The target is a META domain-containing protein from Alistipes onderdonkii.

Target sequence: MSSADAPAASRGTSLPLVGTQWYLREMGGKTREMLGADSAAFTLVLSDSANLVAGSGAGNRFFGEYRCDLNMLSIRVQGRTQMFCPRLDSEDRYLRMLDSVKSYCIHADTLRLYDCHDREFAVFIGR

Starting nanobody, numbered sequentially along the chain: QVQLQESGGGLVQAGGSLRLSCAASGHTSSDFIDGWFRQAPGKEREFVGAIDSSSSFTSYADSVKDRFTISRDNAKNTVYLEMNNLKPEDTAVYYCAAIKLTTRGGLISEITAYWGQGTQVTVSS

Co-folded model of the target and the binder:
């Protein structure tokens, strides 16, 4: 009965920032499809074990660190694998976008990221 | 259980060199990224550099780039940090870390970090 389990967001609470598997919906006005990535690309997960982040870009896996306090969020991408991928430019853009985050909000399953001018520049959907 | 032990710290004059080692047990290299972090008194821990299990990728903080080199010896399950041209601002406790990225269905779903106890590096002017 796979459909009997509803995520926490559908029951009236927002998904937590930490522990949720986030999938990019759009960044900088471009959808993930316009960035040329397949369905497994442009992901993000945060762990409260040592404040680490990791995920996939367009073809490489990456890791980094984060700090958060209330709605404040900063991410430092510290490294990635160096596999060839045809959309390396989109991957570079994604990782630079993560480095520029200043704050966030979550409503239900939707994570929104903001820059230092309170402008939204990325939207993620939680599993 | 993953256990990490740093060694090689000490007191060195500015401009000098040190080599840190991090011996690991209970760790397979295929699922881990190995890294070095440091923490100076009164400051937050900061990233120094990382190397993946295949040694196909290395990364360094800007403050240590071109002065520090990470390498690993897979046979000894040991990661090294060669520190050259040391400066007083490099004074810190240095920690090695093993970072496991657990995948499910090809996607990273979990991050687990294992830390050593730290080794002191002091750079005198």
């Amino acid at each position: 009965m796979s459909s009997a389990d509803a995520p926490a967001a559908s029951r009236g609470t927002s998904l937590p920032l930490v522990g949720t598997q986030w999938y990019l919906r759009e960044m900088g006005g471009k959808t993930r499809e316009m960035l040329g990535a397949d369905s497994a690309a442009f992901t993000l997960v945060l762990s409260d074990s040592a404040n680490l982040v990791a995920g996939s870009g367009a073809g490489n896996r990456f890791f980094g660190e984060y700090r958060c306090d209330l709605n404040m969020l900063s991410i430092r991408v510290q490294g990635r694998t160096q596999m060839f991928c045809p959309r390396l430019d989109s991957e570079d853009r994604y990782l630079r976008m993560l480095d520029s985050v200043k704050s966030y909000c979550i409503h239900a399953d939707t994570l929104r990221l903001y820059d230092c001018h309170d402008r939204e520049f990325a939207v993620f959907i939680g599993r | 259980q993953v256990q990490l032990q740093e060694s090689g710290g000490g007191l060195v004059q500015a401009g000098g060199s040190l080599r840190l080692s991090c011996a690991a047990s209970g760790h397979t290299s295929s699922d881990f990224i190995d890294g070095w972090f440091r923490q100076a008194p009164g400051k937050e821990r900061e990233f120094v550099g990382a190397i993946d299990s295949s040694s196909s990728f290395t990364s360094y903080a800007d403050s240590v780039k071109d002065r520090f080199t990470i390498s690993r010896d897979n046979a000894k399950n040991t990661v090294y940090l060669e520190m050259n041209n040391l400066k007083p601002e490099d004074t810190a406790v240095y920690y090695c870390a093993a970072i496991k990225l657990t995948t499910r269905g090809g996607l990273i779903s979990e991050i687990t970090a294992y830390w050593g106890q730290g080794t002191q590096v002091t750079v005198s002017s």

All structures and binding effects described here are computed, and however plausible, none has been measured.

The first design models Phe57Glu with Ile111Asn, and the pair is predicted to impair binding. In CDR2, Phe57 rests on target Gly79 and Arg80, whereas glutamate reaches only Gln82. In CDR3, Ile111 lies across target Val45, Ser47, Leu52, Val53 and Ala54, with a backbone hydrogen bond to Ser47. Asparagine makes no lasting contact, probably being too polar for this patch, and the pose shifts. The starting nanobody remains the baseline.

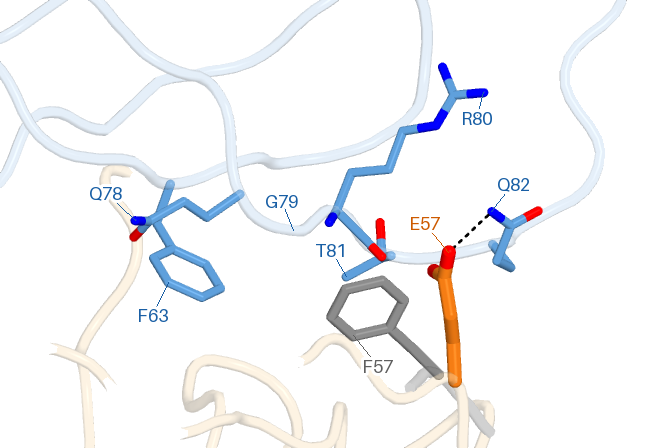
Phe57Glu beside target Gly79, Arg80 and Gln82, with the old side chain gray, the new one orange and target residues blue. Throughout, dashed lines are the polar contacts of just the one model drawn; the text goes by what most predictions agree on, which may be fewer bonds.

Consider Ile33Val with Ile111Pro. Relative to the baseline, predicted affinity is raised. Valine in CDR1 keeps isoleucine's contact with target Phe63. Proline gives up target Val45 but retains the other contacts and the hydrogen bond, and its nonpolar ring may stiffen the loop. Binder Leu101 also gains contact with target Phe63. Both mutations enter the baseline.

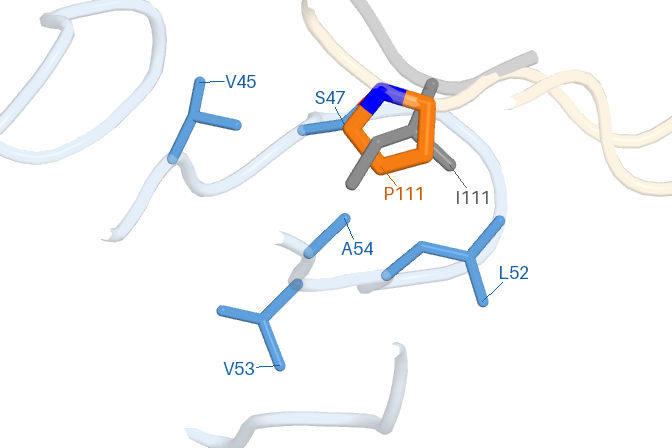
Ile111Pro with target Val45, Ser47, Leu52, Val53 and Ala54.

The modeled grip of the Phe57Trp, Pro111Gln design loosens sharply. No reliable pose emerges, so the new contacts are unknown. Glutamine, like asparagine, puts an amide where a hydrocarbon covered target Leu52 and Ala54, although the bulkier tryptophan could also contribute. The baseline stands.

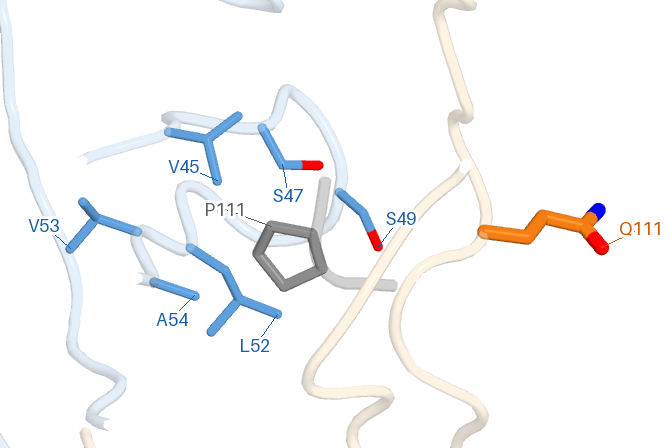
Pro111Gln overlaid on the baseline pose, near target Ser47, Leu52 and Ala54.

The prediction for Val33Leu with Leu107Val is stronger binding. Leucine at 33 keeps target Phe63 and extends to Arg80, whose long side chain offers a surface for nonpolar packing. In CDR3, Leu107 lies against target Tyr23, while valine only grazes Tyr23 and Gln21. The longer reach at 33 may outweigh this and the loss of backbone hydrogen bonds to target Ser47 and Ser49. Both mutations are carried forward.

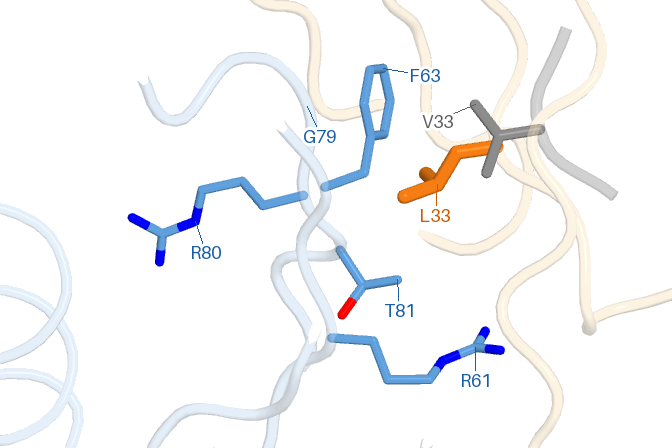
Val33Leu with target Phe63 and Arg80.

Binding under Ser30Trp, Thr112Lys and Ala113Val is computed to improve. At the end of CDR3, threonine and alanine only brush target Leu52. Lysine now lies against target Ser49, and valine packs against Ala50 and Leu52 while its backbone hydrogen-bonds to Ser49. This fuller coverage is a plausible source of the gain. In CDR1, tryptophan scarcely meets target Arg61, and Ser30's backbone hydrogen bond to it disappears, as does the salt bridge from binder Asp31. All three mutations join the baseline.

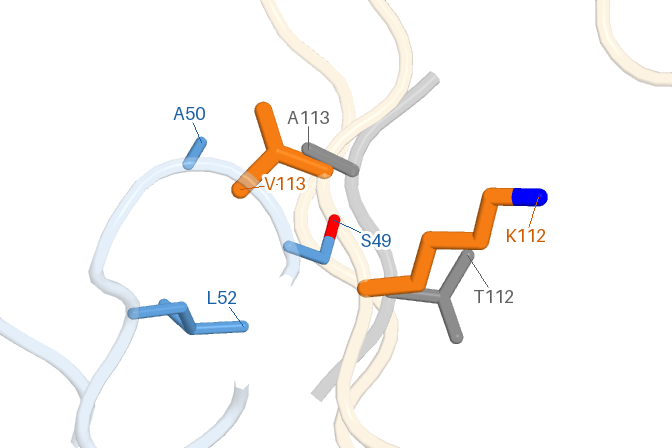
Ala113Val and Thr112Lys with target Ser49, Ala50 and Leu52.

Next come Ile99Thr and Gly106Leu, both in CDR3, which appear in the model to impair binding severely. No dependable pose is found. Ile99 spans target Leu52 and Phe63, a nonpolar pair that threonine would cover less well. Gly106 only skims target Ala40 and Ser56, but replacing it may restrict the loop's shape. Neither mutation is kept.

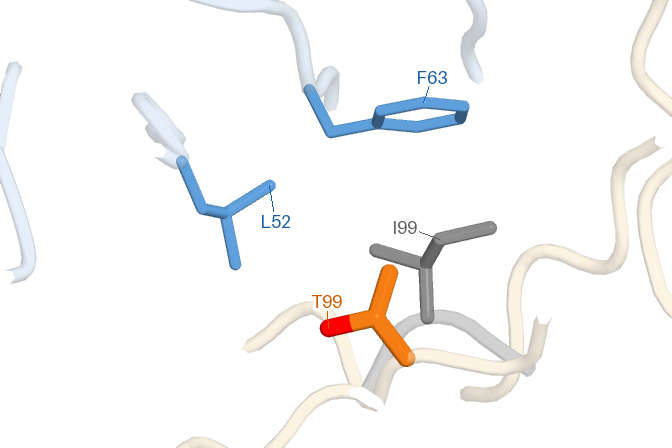
Ile99Thr overlaid on the baseline pose, with target Leu52 and Phe63.

Consider Phe57Tyr with Val113Thr. Predicted affinity falls far below the baseline. Tyrosine actually extends phenylalanine's contacts with target Arg80 and Gln82 to Gly79 and Thr81, and hydrogen-bonds to the Arg80 backbone. Threonine, however, loses target Ala50 and the hydrogen bond to Ser49, and only grazes Leu52. Exchanging a methyl for a hydroxyl at 113 may cost more than tyrosine adds. The baseline is retained.

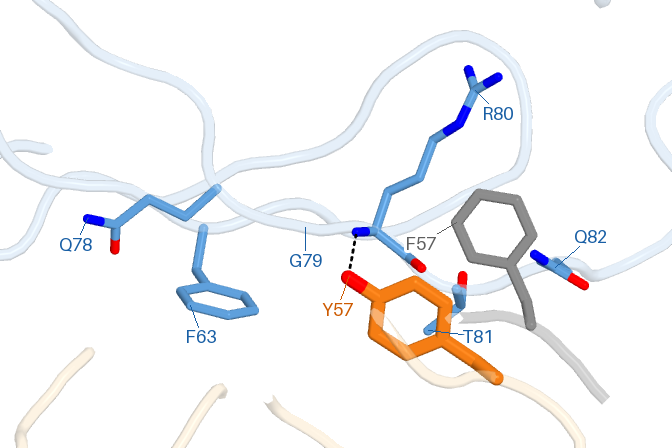
Phe57Tyr beside target Gly79, Arg80, Thr81 and Gln82.

With Leu33Phe and Asp52Ser, the computed grip loosens. Phenylalanine adds target Gly79 and Thr81 to leucine's contacts. In CDR2, Asp52 touches target Thr81 and hydrogen-bonds to the Gln82 backbone, and the shorter serine does neither. Binder Leu101 also loses its backbone hydrogen bond to target Arg61. The wider packing seems not to repay these losses, and the design is set aside.

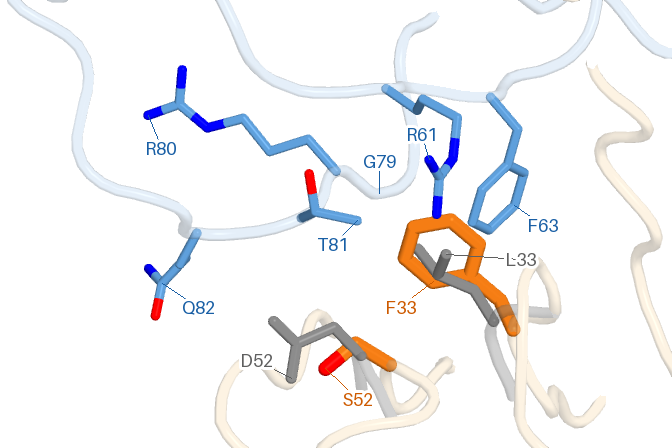
Leu33Phe and Asp52Ser with target Phe63, Arg80, Thr81 and Gln82.

Asp52Tyr, Phe57Tyr and Leu101Asn together are expected to weaken binding greatly. The complex cannot be placed with confidence. Two tyrosines may crowd the target around Thr81 and Gln82, while asparagine in CDR3 removes the nonpolar side chain that lies on target Arg61 and Phe63. These effects cannot be separated, and the baseline is unchanged.

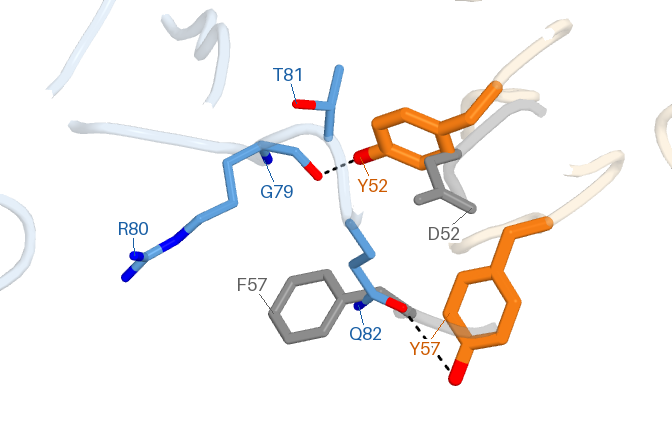
Asp52Tyr and Phe57Tyr beside target Gly79, Arg80, Thr81 and Gln82.

Under Phe57Tyr and Ile99Gly, predicted binding is badly impaired, with no trustworthy pose. Tyrosine has already been accommodated at 57 in one model, so suspicion falls more on glycine, which leaves no side chain to cover target Leu52 and Phe63. Both mutations are dropped.

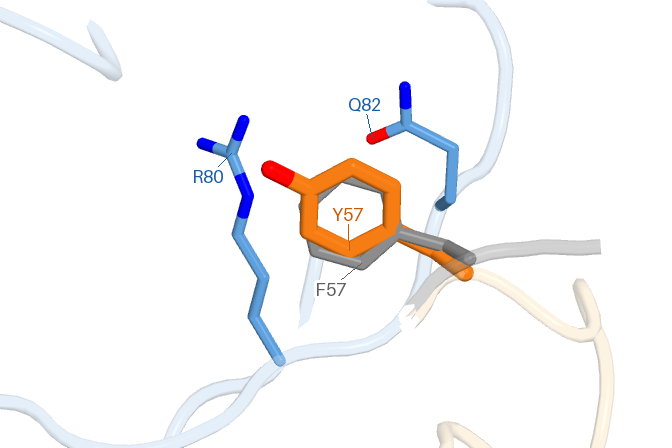
Phe57Tyr overlaid on the baseline pose, with target Arg80 and Gln82.

The next design combines Asp31Gly, Ile99Leu and Leu101Tyr, and appears in the model to impair binding heavily. Its pose is unresolved. Asp31 in CDR1 has only a glancing contact with target Arg61, but Ile99 and Leu101 both lean on target Phe63. Different branching at 99 or a large ring at 101 could spoil that shared fit. The baseline holds.

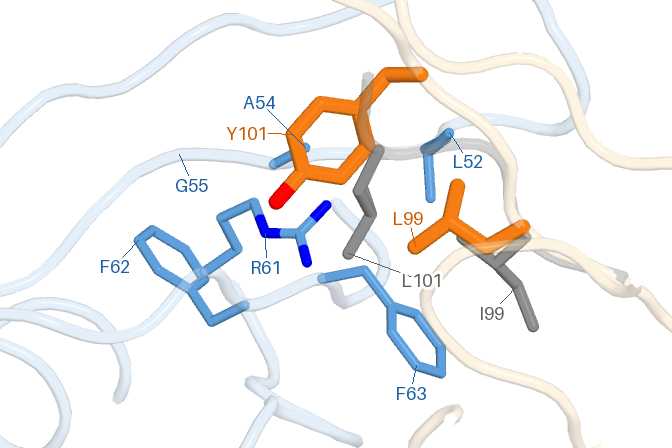
Leu101Tyr and Ile99Leu overlaid on the baseline pose, near target Leu52, Arg61 and Phe63.

Consider Phe57Leu, Ile99Tyr and Thr103Gln. Predicted affinity is much lower, and again no pose is convincing. Tyrosine may be too large for Ile99's place against target Leu52 and Phe63, while glutamine replaces a CDR3 threonine that rests on target Arg61. Smaller, similar and larger residues at 99 have now all accompanied an uncertain pose, suggesting a need for isoleucine's shape. Nothing is carried forward.

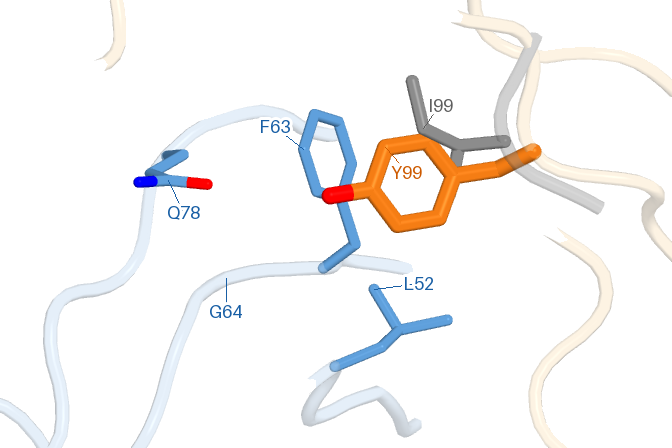
Ile99Tyr overlaid on the baseline pose, near target Leu52, Phe63 and Gln78.

The modeled grip of the Phe57Glu, Ile108Leu design loosens greatly. Glutamate keeps target Gln82 but loses Arg80, forming no salt bridge despite their opposite charges. In CDR3, Ile108 packs against target Val45, Gly55 and Arg61, and its backbone hydrogen-bonds to Gln21. Leucine trades Val45 for Ala54 and loses that bond, suggesting that branching matters here too. Binder Ile99 also leaves target Leu52. The baseline stays.

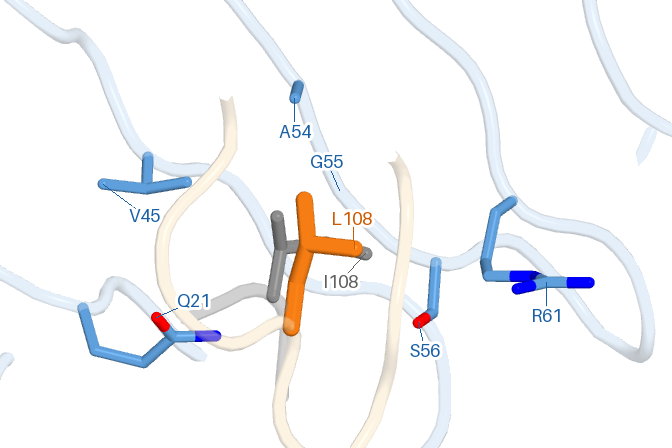
Ile108Leu with target Gln21, Val45, Ala54, Gly55 and Arg61.

The prediction for Ala50Gln, Thr103Asp and Pro111Ile is much weaker binding. In CDR2, glutamine keeps alanine's contact with target Phe63 and adds Gly79. Aspartate only skims target Arg61, where threonine packed. Isoleucine still covers target Leu52 and Ala54 but lacks Val45 and the Ser47 hydrogen bond, both of which proline has in the current baseline. Binder residues 99, 101 and 108 each lose a nonpolar contact, suggesting a wider disturbance of CDR3. The design is not adopted.

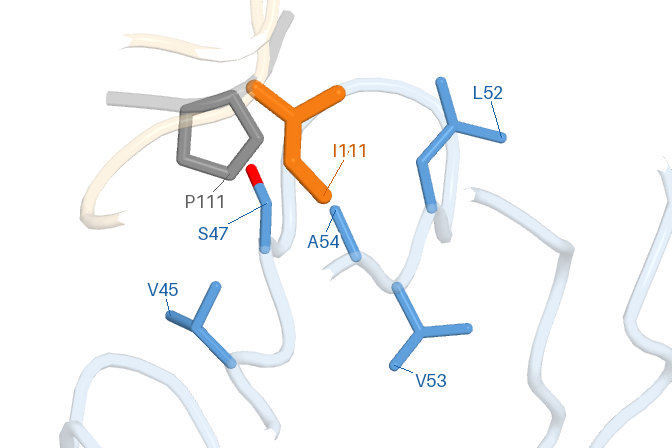
Pro111Ile with target Val45, Ser47, Leu52, Val53 and Ala54.

Binding under Leu33Asp and Val107Asn is computed to suffer greatly. Aspartate forms a salt bridge with target Arg61 but abandons Phe63 and Arg80. Asparagine hydrogen-bonds to target Tyr23 but gives up valine's contact with Gln21. Binder Asp52 also loses its hydrogen bond to target Gln82. The new polar bonds, which must compete with water, apparently cannot replace what is lost. The baseline is kept.

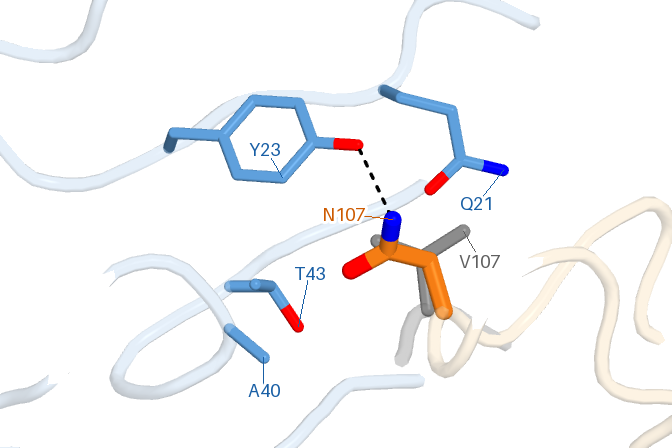
Val107Asn with target Gln21, Tyr23, Ala40 and Thr43.

Modeled next are Ser56Phe and Phe57Leu in CDR2, which appear to leave predicted binding about the same. Neither residue at 56 makes lasting contact with the target, and leucine at 57 meets target Arg80 and Gln82 as phenylalanine does. An aromatic ring therefore seems unnecessary at 57, and the earlier loss alongside Ile99Tyr and Thr103Gln more likely came from those partners. The baseline does not change.

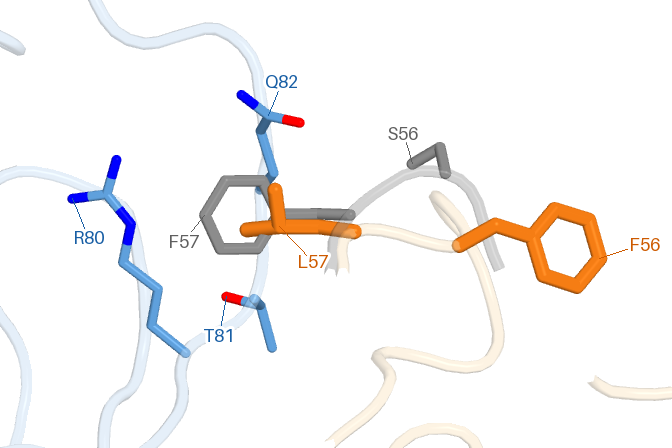
Phe57Leu and Ser56Phe beside target Arg80, Thr81 and Gln82.

Consider Ile108Phe with Val113Pro. Predicted affinity is sharply lowered. Phenylalanine touches only target Gln21, losing isoleucine's packing and hydrogen bond. Proline keeps target Ser49 and Leu52 but loses Ala50 and the backbone hydrogen bond, possibly because it has no amide hydrogen. The pose shifts, giving binder Arg104 a salt bridge with target Asp38 but bringing binder Glu110 near the like charge of target Asp48. Neither mutation is kept.

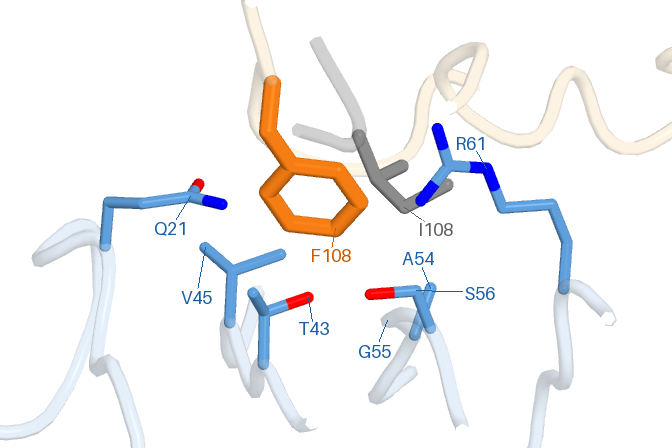
Ile108Phe with target Gln21, Val45, Gly55 and Arg61.

The best design overall is thus the fifth, carrying Ser30Trp, Ile33Leu, Leu107Val, Ile111Pro, Thr112Lys and Ala113Val. It is predicted to bind far better than the starting nanobody, with a confidently modeled interface.

Its sequence is: QVQLQESGGGLVQAGGSLRLSCAASGHTSWDFLDGWFRQAPGKEREFVGAIDSSSSFTSYADSVKDRFTISRDNAKNTVYLEMNNLKPEDTAVYYCAAIKLTTRGGVISEPKVYWGQGTQVTVSS

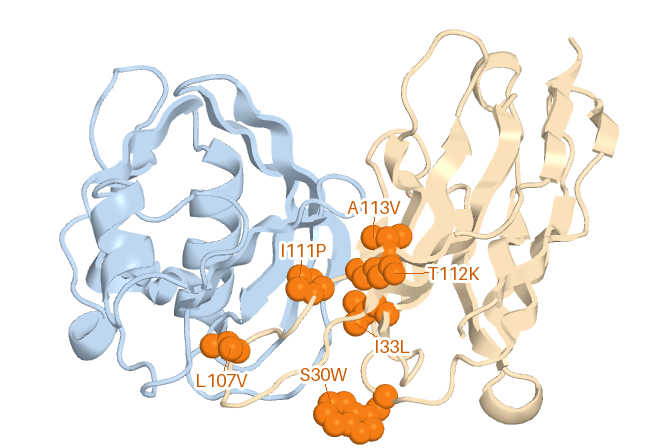
The final complex, with the target pale blue, the binder pale orange and side chains that differ from the start as orange spheres.

The predictions favor a binder that covers the target's strands with closely fitting nonpolar side chains, although mutations were always combined and individual preferences remain inferences. Target Phe63 is central, met by binder Leu33, Phe47, Ala50, Ile99 and Leu101, with Ile99 also reaching target Leu52. Along CDR3, the models favor isoleucine at 108 against target Val45, Gly55 and Arg61, proline at 111 over Leu52 and Ala54, and valine at 113 against Ala50 and Leu52. The backbones of these three binder residues hydrogen-bond to target Gln21, Ser47 and Ser49, respectively.

Toward the edges, the favored binder has phenylalanine or leucine at 57 against target Arg80 and Gln82, Asp52 bonded to the target's Gln82 backbone, and Thr103 on target Arg61. It also retains the framework salt bridge from Glu44 to target Arg67, which no mutation tests. The predictions argue against replacing binder Ile99 or Ile108, even with leucine, against polar side chains at 33, 111 and 113, and against giving up packing to place an acidic residue near a target arginine.